# Minibinder design against an SRCR domain-containing protein

The target is an SRCR domain-containing protein from Percomorphaceae.

Target sequence: FSCRSSFLVWYLLRAVRLADGDNKCSGRVEVLRHDQWGTVCDHAWDLREADVVCLELGCGLAESALHGAAFGPGKGEIWLRHVQCSGHESSLTRCAVVLQTNSYCTHEDDAGVKCSGETPPLW

Starting binder: MIKIIILILFYYYDDKFFDDYVEKEFGLTREQFKKILEWYRKQLEKRPEPPDPEHVYYSLRNVMRRALLRA

Folding the sequences together gives this model.
Amino acid sequence: FSCRSSFLVWYLLRAVRLADGDNKCSGRVEVLRHDQWGTVCDHAWDLREADVVCLELGCGLAESALHGAAFGPGKGEIWLRHVQCSGHESSLTRCAVVLQTNSYCTHEDDAGVKCSGETPPLW
Amino acid sequence: MIKIIILILFYYYDDKFFDDYVEKEFGLTREQFKKILEWYRKQLEKRPEPPDPEHVYYSLRNVMRRALLRA
Repeated sequence: FSCRSSFLVWYLLRAVRLADGDNKCSGRVEVLRHDQWGTVCDHAWDLREADVVCLELGCGLAESALHGAAFGPGKGEIWLRHVQCSGHESSLTRCAVVLQTNSYCTHEDDAGVKCSGETPPLW
Repeated sequence: MIKIIILILFYYYDDKFFDDYVEKEFGLTREQFKKILEWYRKQLEKRPEPPDPEHVYYSLRNVMRRALLRA
């Protein structure tokens, strides 16, 4: 690959991905921070957050917000421990993160989504 | 104000309630807005329970804004 192709790939890279799902629009939610993929804790994880993820990835709206490492545990850091979205955010990484002094997560608490996979009209 | 208009159109759509304000706010024609609403309602039918109105407003607005981001 040329330097120009690598630059374009960096321009198109998303900070959120789905891993180990049944298709490209389902899986464990992972977030890129410090050049390392990590997971999201399922505390306060609901359809508001799932919709932001699904829309961000071009996967329509969420059909379900999944808990308890439904797609299996991830690895590395747990980057977001108590993320709360309103639904207007362009990316999960722009949602609020509530500071919790007693929040304890392991990869048995990794959040997942199942999106509809149906791209909105005019997309 | 736009929030109330969007919610009225989502719950009770009638061609009489669509106006130039919605088109100016989102840059969508009546036909485009109808297509997005139909799609959005179908997405929600796949869920066990309906979202509250605030969730509807924010997610629907997110969909409409993104529809115009890369035309």

All structures and effects on binding described here are computed predictions, not measurements.

## Helix 3 and the following loop

Q: The starting design is the first reference. Its Trp39 lies against the target's Gly60, Leu61 and Thr119 to Pro121 and hydrogen-bonds to the Glu118 backbone, while its Leu44 grazes Leu61. Do W39R and L44E together leave predicted binding intact?

A: No, they impair it severely, and no reliable complex emerges. Losing a broad ring from a largely nonpolar patch probably hurts, though the replacements are not tested separately.

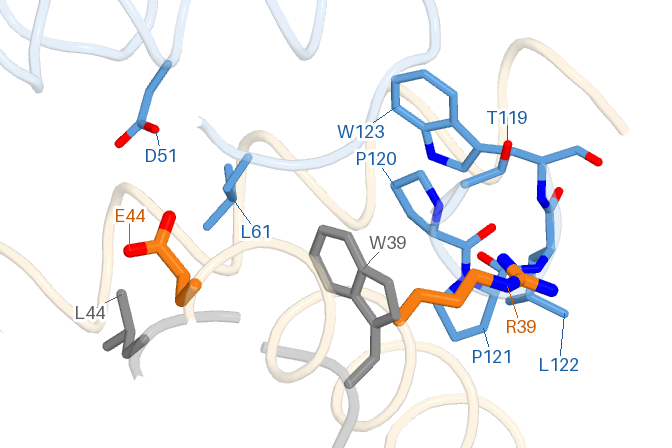
W39R and L44E overlaid on the earlier pose near target Leu61 and Thr119 to Trp123, with old side chains gray, new ones orange and target residues blue. Each close-up shows one of several predicted models, with close polar atoms joined by dashes; the text counts only contacts that most of the models share.

Q: The binder's loop residue Arg47 touches target Leu47, forms a salt bridge with Asp51 and hydrogen-bonds to the Ala62 backbone. If R47F were the only difference from the reference, would predicted binding remain the same?

A: No, it would fall sharply, leaving the placement uncertain. Phenylalanine can supply neither polar interaction, which likely explains the loss.

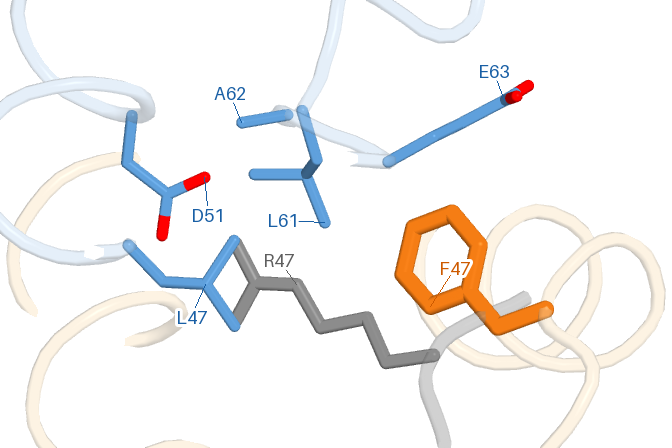
R47F beside target Leu47, Asp51 and Ala62.

## The central faces of helices 3 and 4

Q: Ser59, in the binder's helix 4, only brushes target Leu55 and Gly87. How does S59T look for binding?

A: Promising: predicted binding improves, and this becomes the reference. Thr59 rests against target Leu61, so its extra methyl group probably fills a small gap.

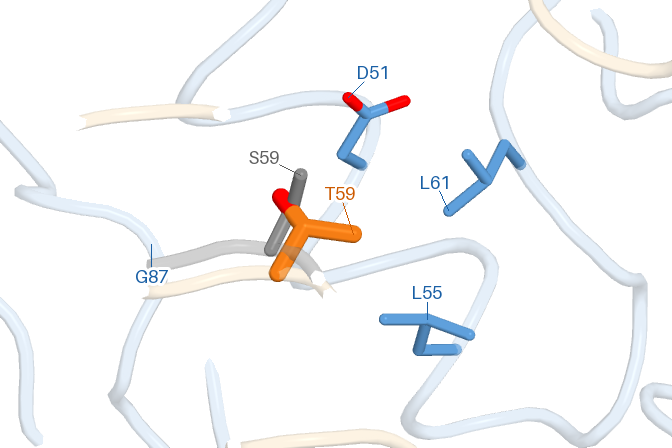
S59T near target Leu55, Leu61 and Gly87.

Q: The binder's Gln43 touches target Leu61 and hydrogen-bonds to its backbone, Ser116 and Glu118. Would Q43H be expected to raise or lower binding?

A: Lower it, most likely. Histidine contacts target Leu61 to Glu63 and bonds to the Ala62 backbone, but this apparently does not make up for glutamine's lost hydrogen bonds.

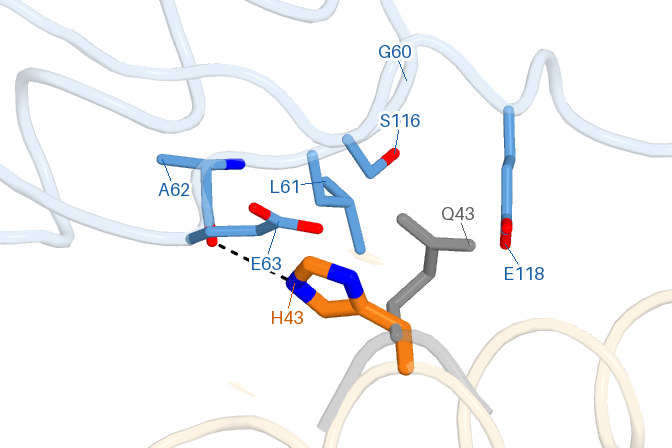
Q43H among target Leu61 to Glu63, Ser116 and Glu118.

Q: In the reference, Gln43 keeps those bonds, and Arg47 touches target Leu47 and Glu63 while pairing with Asp51. How does a variant with Q43R and R47Q compare?

A: It is predicted to bind far more weakly, with no dependable arrangement. Removing the charge opposite Asp51 is a plausible cause, but Q43R may contribute.

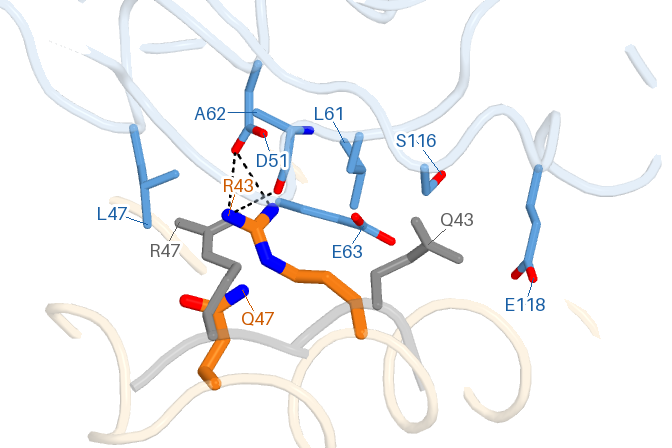
Q43R and R47Q near target Asp51, Leu61 and Glu118.

Q: The binder's Trp39 covers the target patch around Leu61 and Pro120, and Thr59 also meets Leu61. Do W39I and T59H preserve predicted binding?

A: No, it drops steeply, and the model finds no convincing fit. Isoleucine may cover too little surface, or histidine may crowd its site.

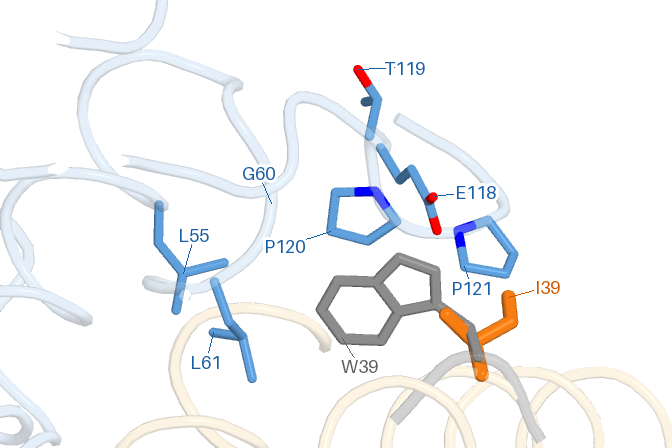
W39I overlaid on the earlier pose, by target Gly60, Leu61 and Glu118 to Pro121.

Q: The binder's His55 leans on target Arg48 and hydrogen-bonds to Asp51. With H55N as the only change, would predicted binding stay the same?

A: No, it would decrease. Asparagine merely skims target Arg48, Ser86 and Gly87, and the binder's Tyr58 and Asn62 lose contacts too. The ring's reach probably helps seat helix 4.

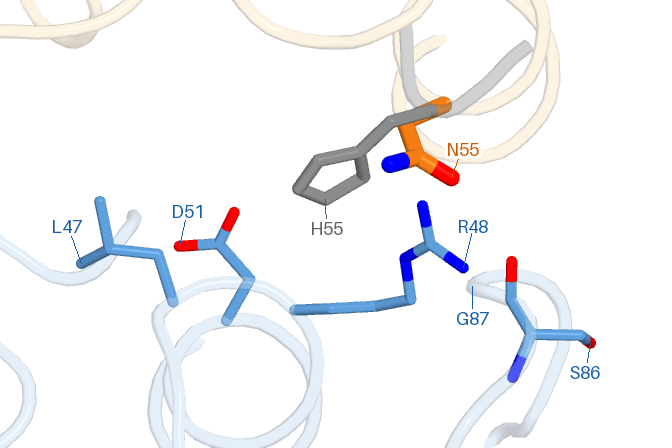
H55N near target Arg48, Asp51, Ser86 and Gly87.

## Along helix 4 and its neighbors

Q: Arg70, near the binder's end, lies against target Trp123. How does R70E look for binding?

A: Unremarkable, with predicted binding about unchanged, so the reference stays. Glutamate only grazes target Leu122, suggesting that the arginine contact is dispensable.

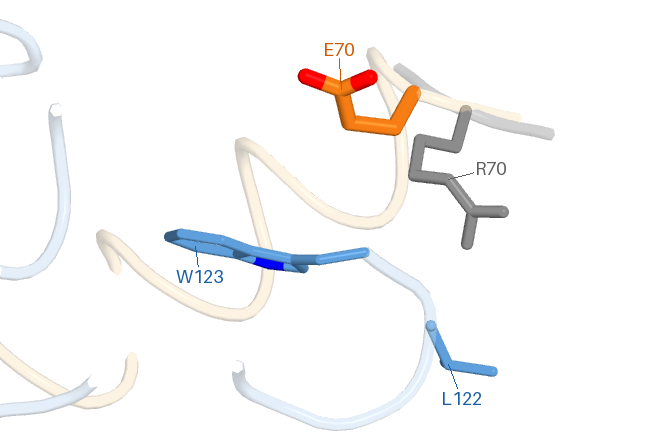
R70E beside target Leu122 and Trp123.

Q: The binder's Lys35 touches target Pro121, and Thr59 touches Leu61. Would K35H with T59E be expected to raise or lower binding?

A: Lower it greatly, with no trustworthy complex. Glutamate may be ill suited to a site near the target's leucines and acidic Asp51, though K35H could share responsibility.

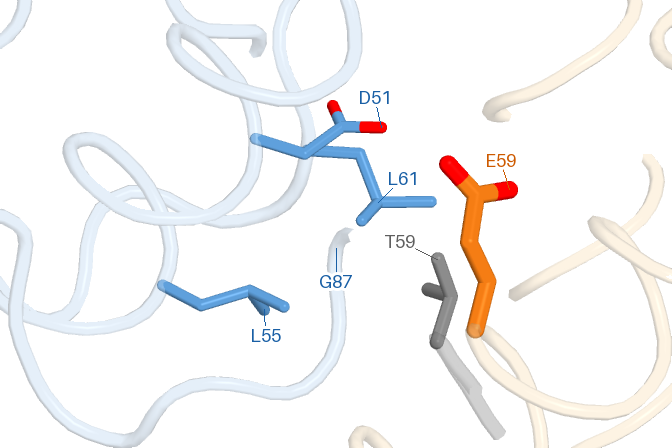
T59E near target Asp51, Leu55 and Leu61.

Q: The binder's Arg47 pairs with target Asp51. Its Asn62 touches Leu55 and His88 and hydrogen-bonds to the backbones of Gly87 and Glu89. How does a variant with R47S and N62V bind compared with the reference?

A: It is predicted to bind much more weakly, and its position is unresolved. Serine cannot form the salt bridge and valine's side chain cannot hydrogen-bond, so either could be responsible.

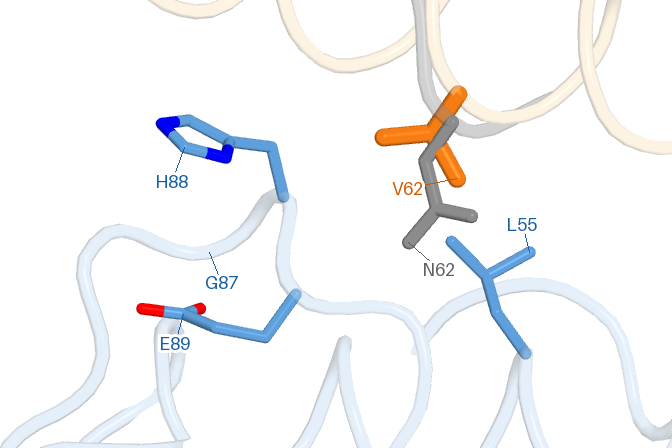
N62V beside target Leu55 and Gly87 to Glu89.

Q: The binder's loop residue Pro48 has no lasting target contact. Its Arg66 touches target Trp123 and hydrogen-bonds to the Leu55 and Glu56 backbones. Do P48K and R66Q leave predicted binding intact?

A: Yes, and they improve it, so both join S59T in the reference. Lys48 makes no stable contact either, while Gln66 keeps Trp123 but loses the backbone bonds. These contacts do not explain the gain, and neither replacement can be credited alone.

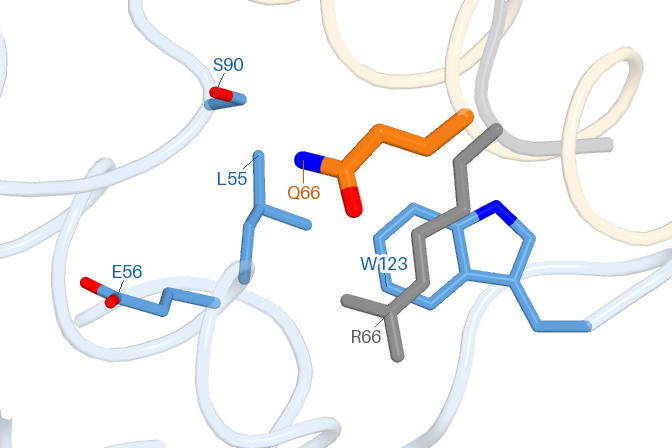
R66Q near target Leu55, Glu56 and Trp123.

## The polar center and the target's tail

Q: The binder's Gln43 now hydrogen-bonds to target Ser116 and Glu118, and Arg47 engages Asp51 and the Ala62 backbone. If Q43F and R47I were the only differences, would predicted binding hold steady?

A: No, it would decrease greatly. Phe43 contacts target Leu61, Ala62 and Ser116, but Ile47 scarcely reaches Glu63, and the binder's Trp39 and His55 lose packing. Nonpolar contact seems a poor substitute for this polar network.

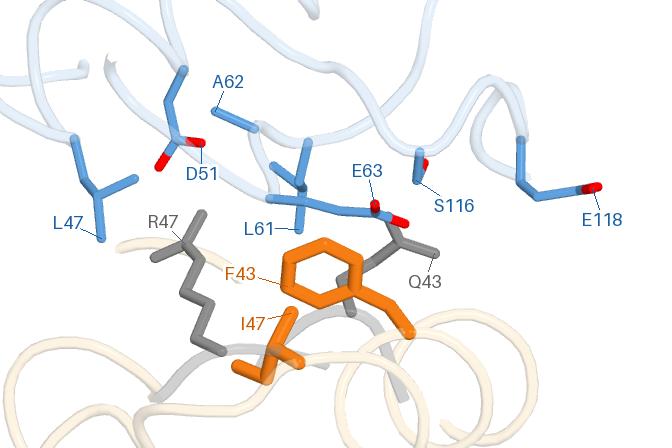
Q43F and R47I among target Asp51, Leu61 to Glu63, Ser116 and Glu118.

Q: The binder's loop residue Leu28 brushes target Leu122, and Ile36 in helix 3 rests on Pro121. How do L28K and I36T look for binding?

A: Very poor; predicted binding deteriorates markedly. Lys28 meets target Trp123, but Thr36 hardly touches Pro121, and the binder's Gln32 shifts from Leu122 to Trp123. The more polar pair may hold the target's tail less well.

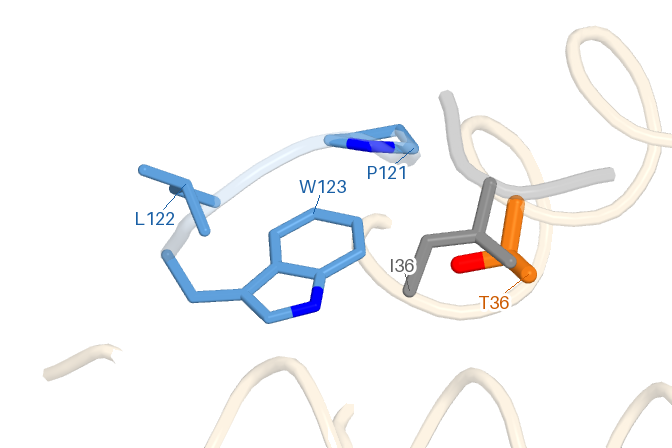
I36T beside target Pro121 to Trp123.

Q: The binder's Arg70 still lies against target Trp123. Would R70F be expected to raise or lower binding?

A: Lower it substantially. Phenylalanine contacts target Phe7 and Leu122, while Trp123 loses its contact with the binder's Gln66 and its hydrogen bond to the Val63 backbone. Since glutamate was tolerated earlier, the ring rearranging the tail is a likelier cause than the lost charge.

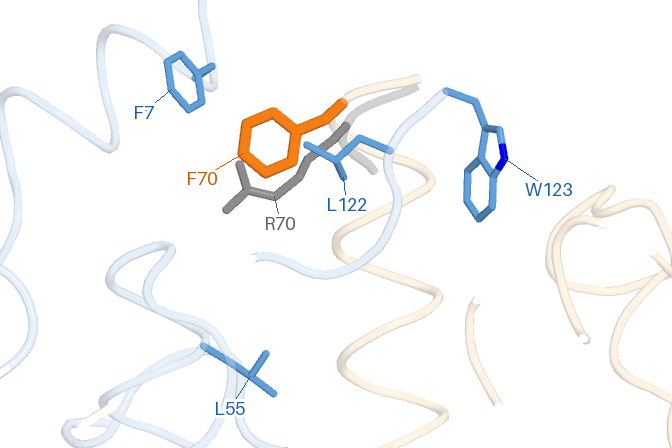
R70F near target Phe7, Leu122 and Trp123.

Q: The binder's Gln43 bonds to target Ser116 and Glu118, and Arg65 to the His88 backbone. How does a variant with Q43R and R65E compare with the reference?

A: It is predicted to bind more weakly. Arg43 gains a salt bridge with target Glu118 but loses the Ser116 bond, Glu65 only skims His88, and Thr59 leaves Leu61. The new charge pair apparently cannot offset these losses.

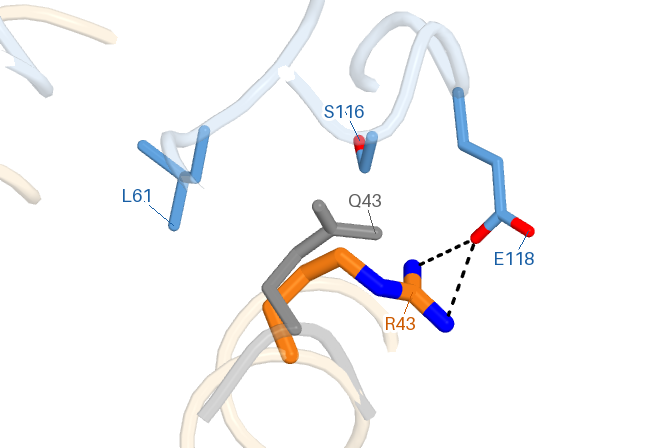
Q43R beside target Leu61, Ser116 and Glu118.

Q: The binder's Lys35 touches target Pro121, and Gln66 touches Trp123. Do K35R and Q66N leave predicted binding intact?

A: No, they impair it badly. Arg35 hydrogen-bonds to the target's Trp123 backbone and Asn66 to the Leu55 backbone, but the binder's Ile36 and Val63 lose hold of Pro121 and Pro120. That proline packing may be worth more than the added bonds.

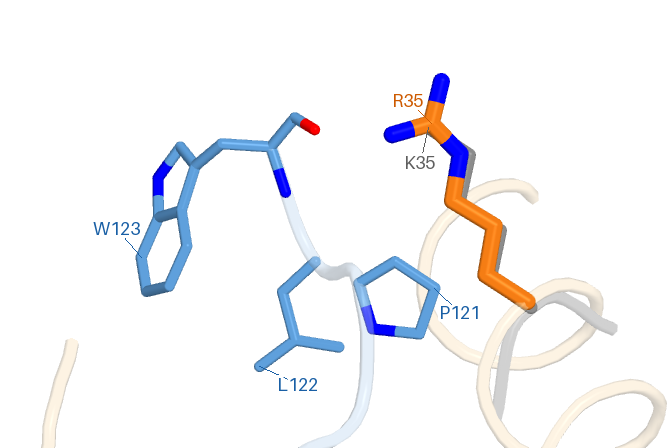
K35R beside target Pro121 to Trp123.

## The whole interface

The best design comes from round 11, carries S59T, P48K and R66Q, and is predicted to bind far better than the start, with a confidently modelled interface.

Final binder: MIKIIILILFYYYDDKFFDDYVEKEFGLTREQFKKILEWYRKQLEKRKEPPDPEHVYYTLRNVMRQALLRA

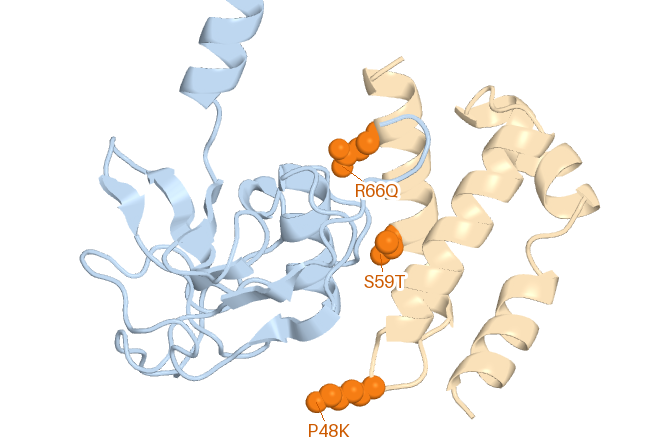
The final complex, with the target pale blue, the binder pale orange and the side chains that differ from the start as orange spheres.

The predictions favor arginine at binder position 47 and histidine at 55, both facing target Asp51, and glutamine at 43 to bond with Ser116 and Glu118. Small, methyl-bearing threonine suits position 59, against Leu61.

Judging from contacts and paired replacements only, they also favor a broad aromatic at 39, a nonpolar side chain at 36 against target Pro121, and an asparagine amide at 62 for the target's Gly87 and Glu89 backbones. Lys48 and Gln66 are supported as a pair.

They argue against removing the binder's Arg47, trading the central hydrogen bonds for nonpolar bulk, placing phenylalanine at 70, or adding contacts at the cost of packing along the target's tail from Pro120 to Trp123.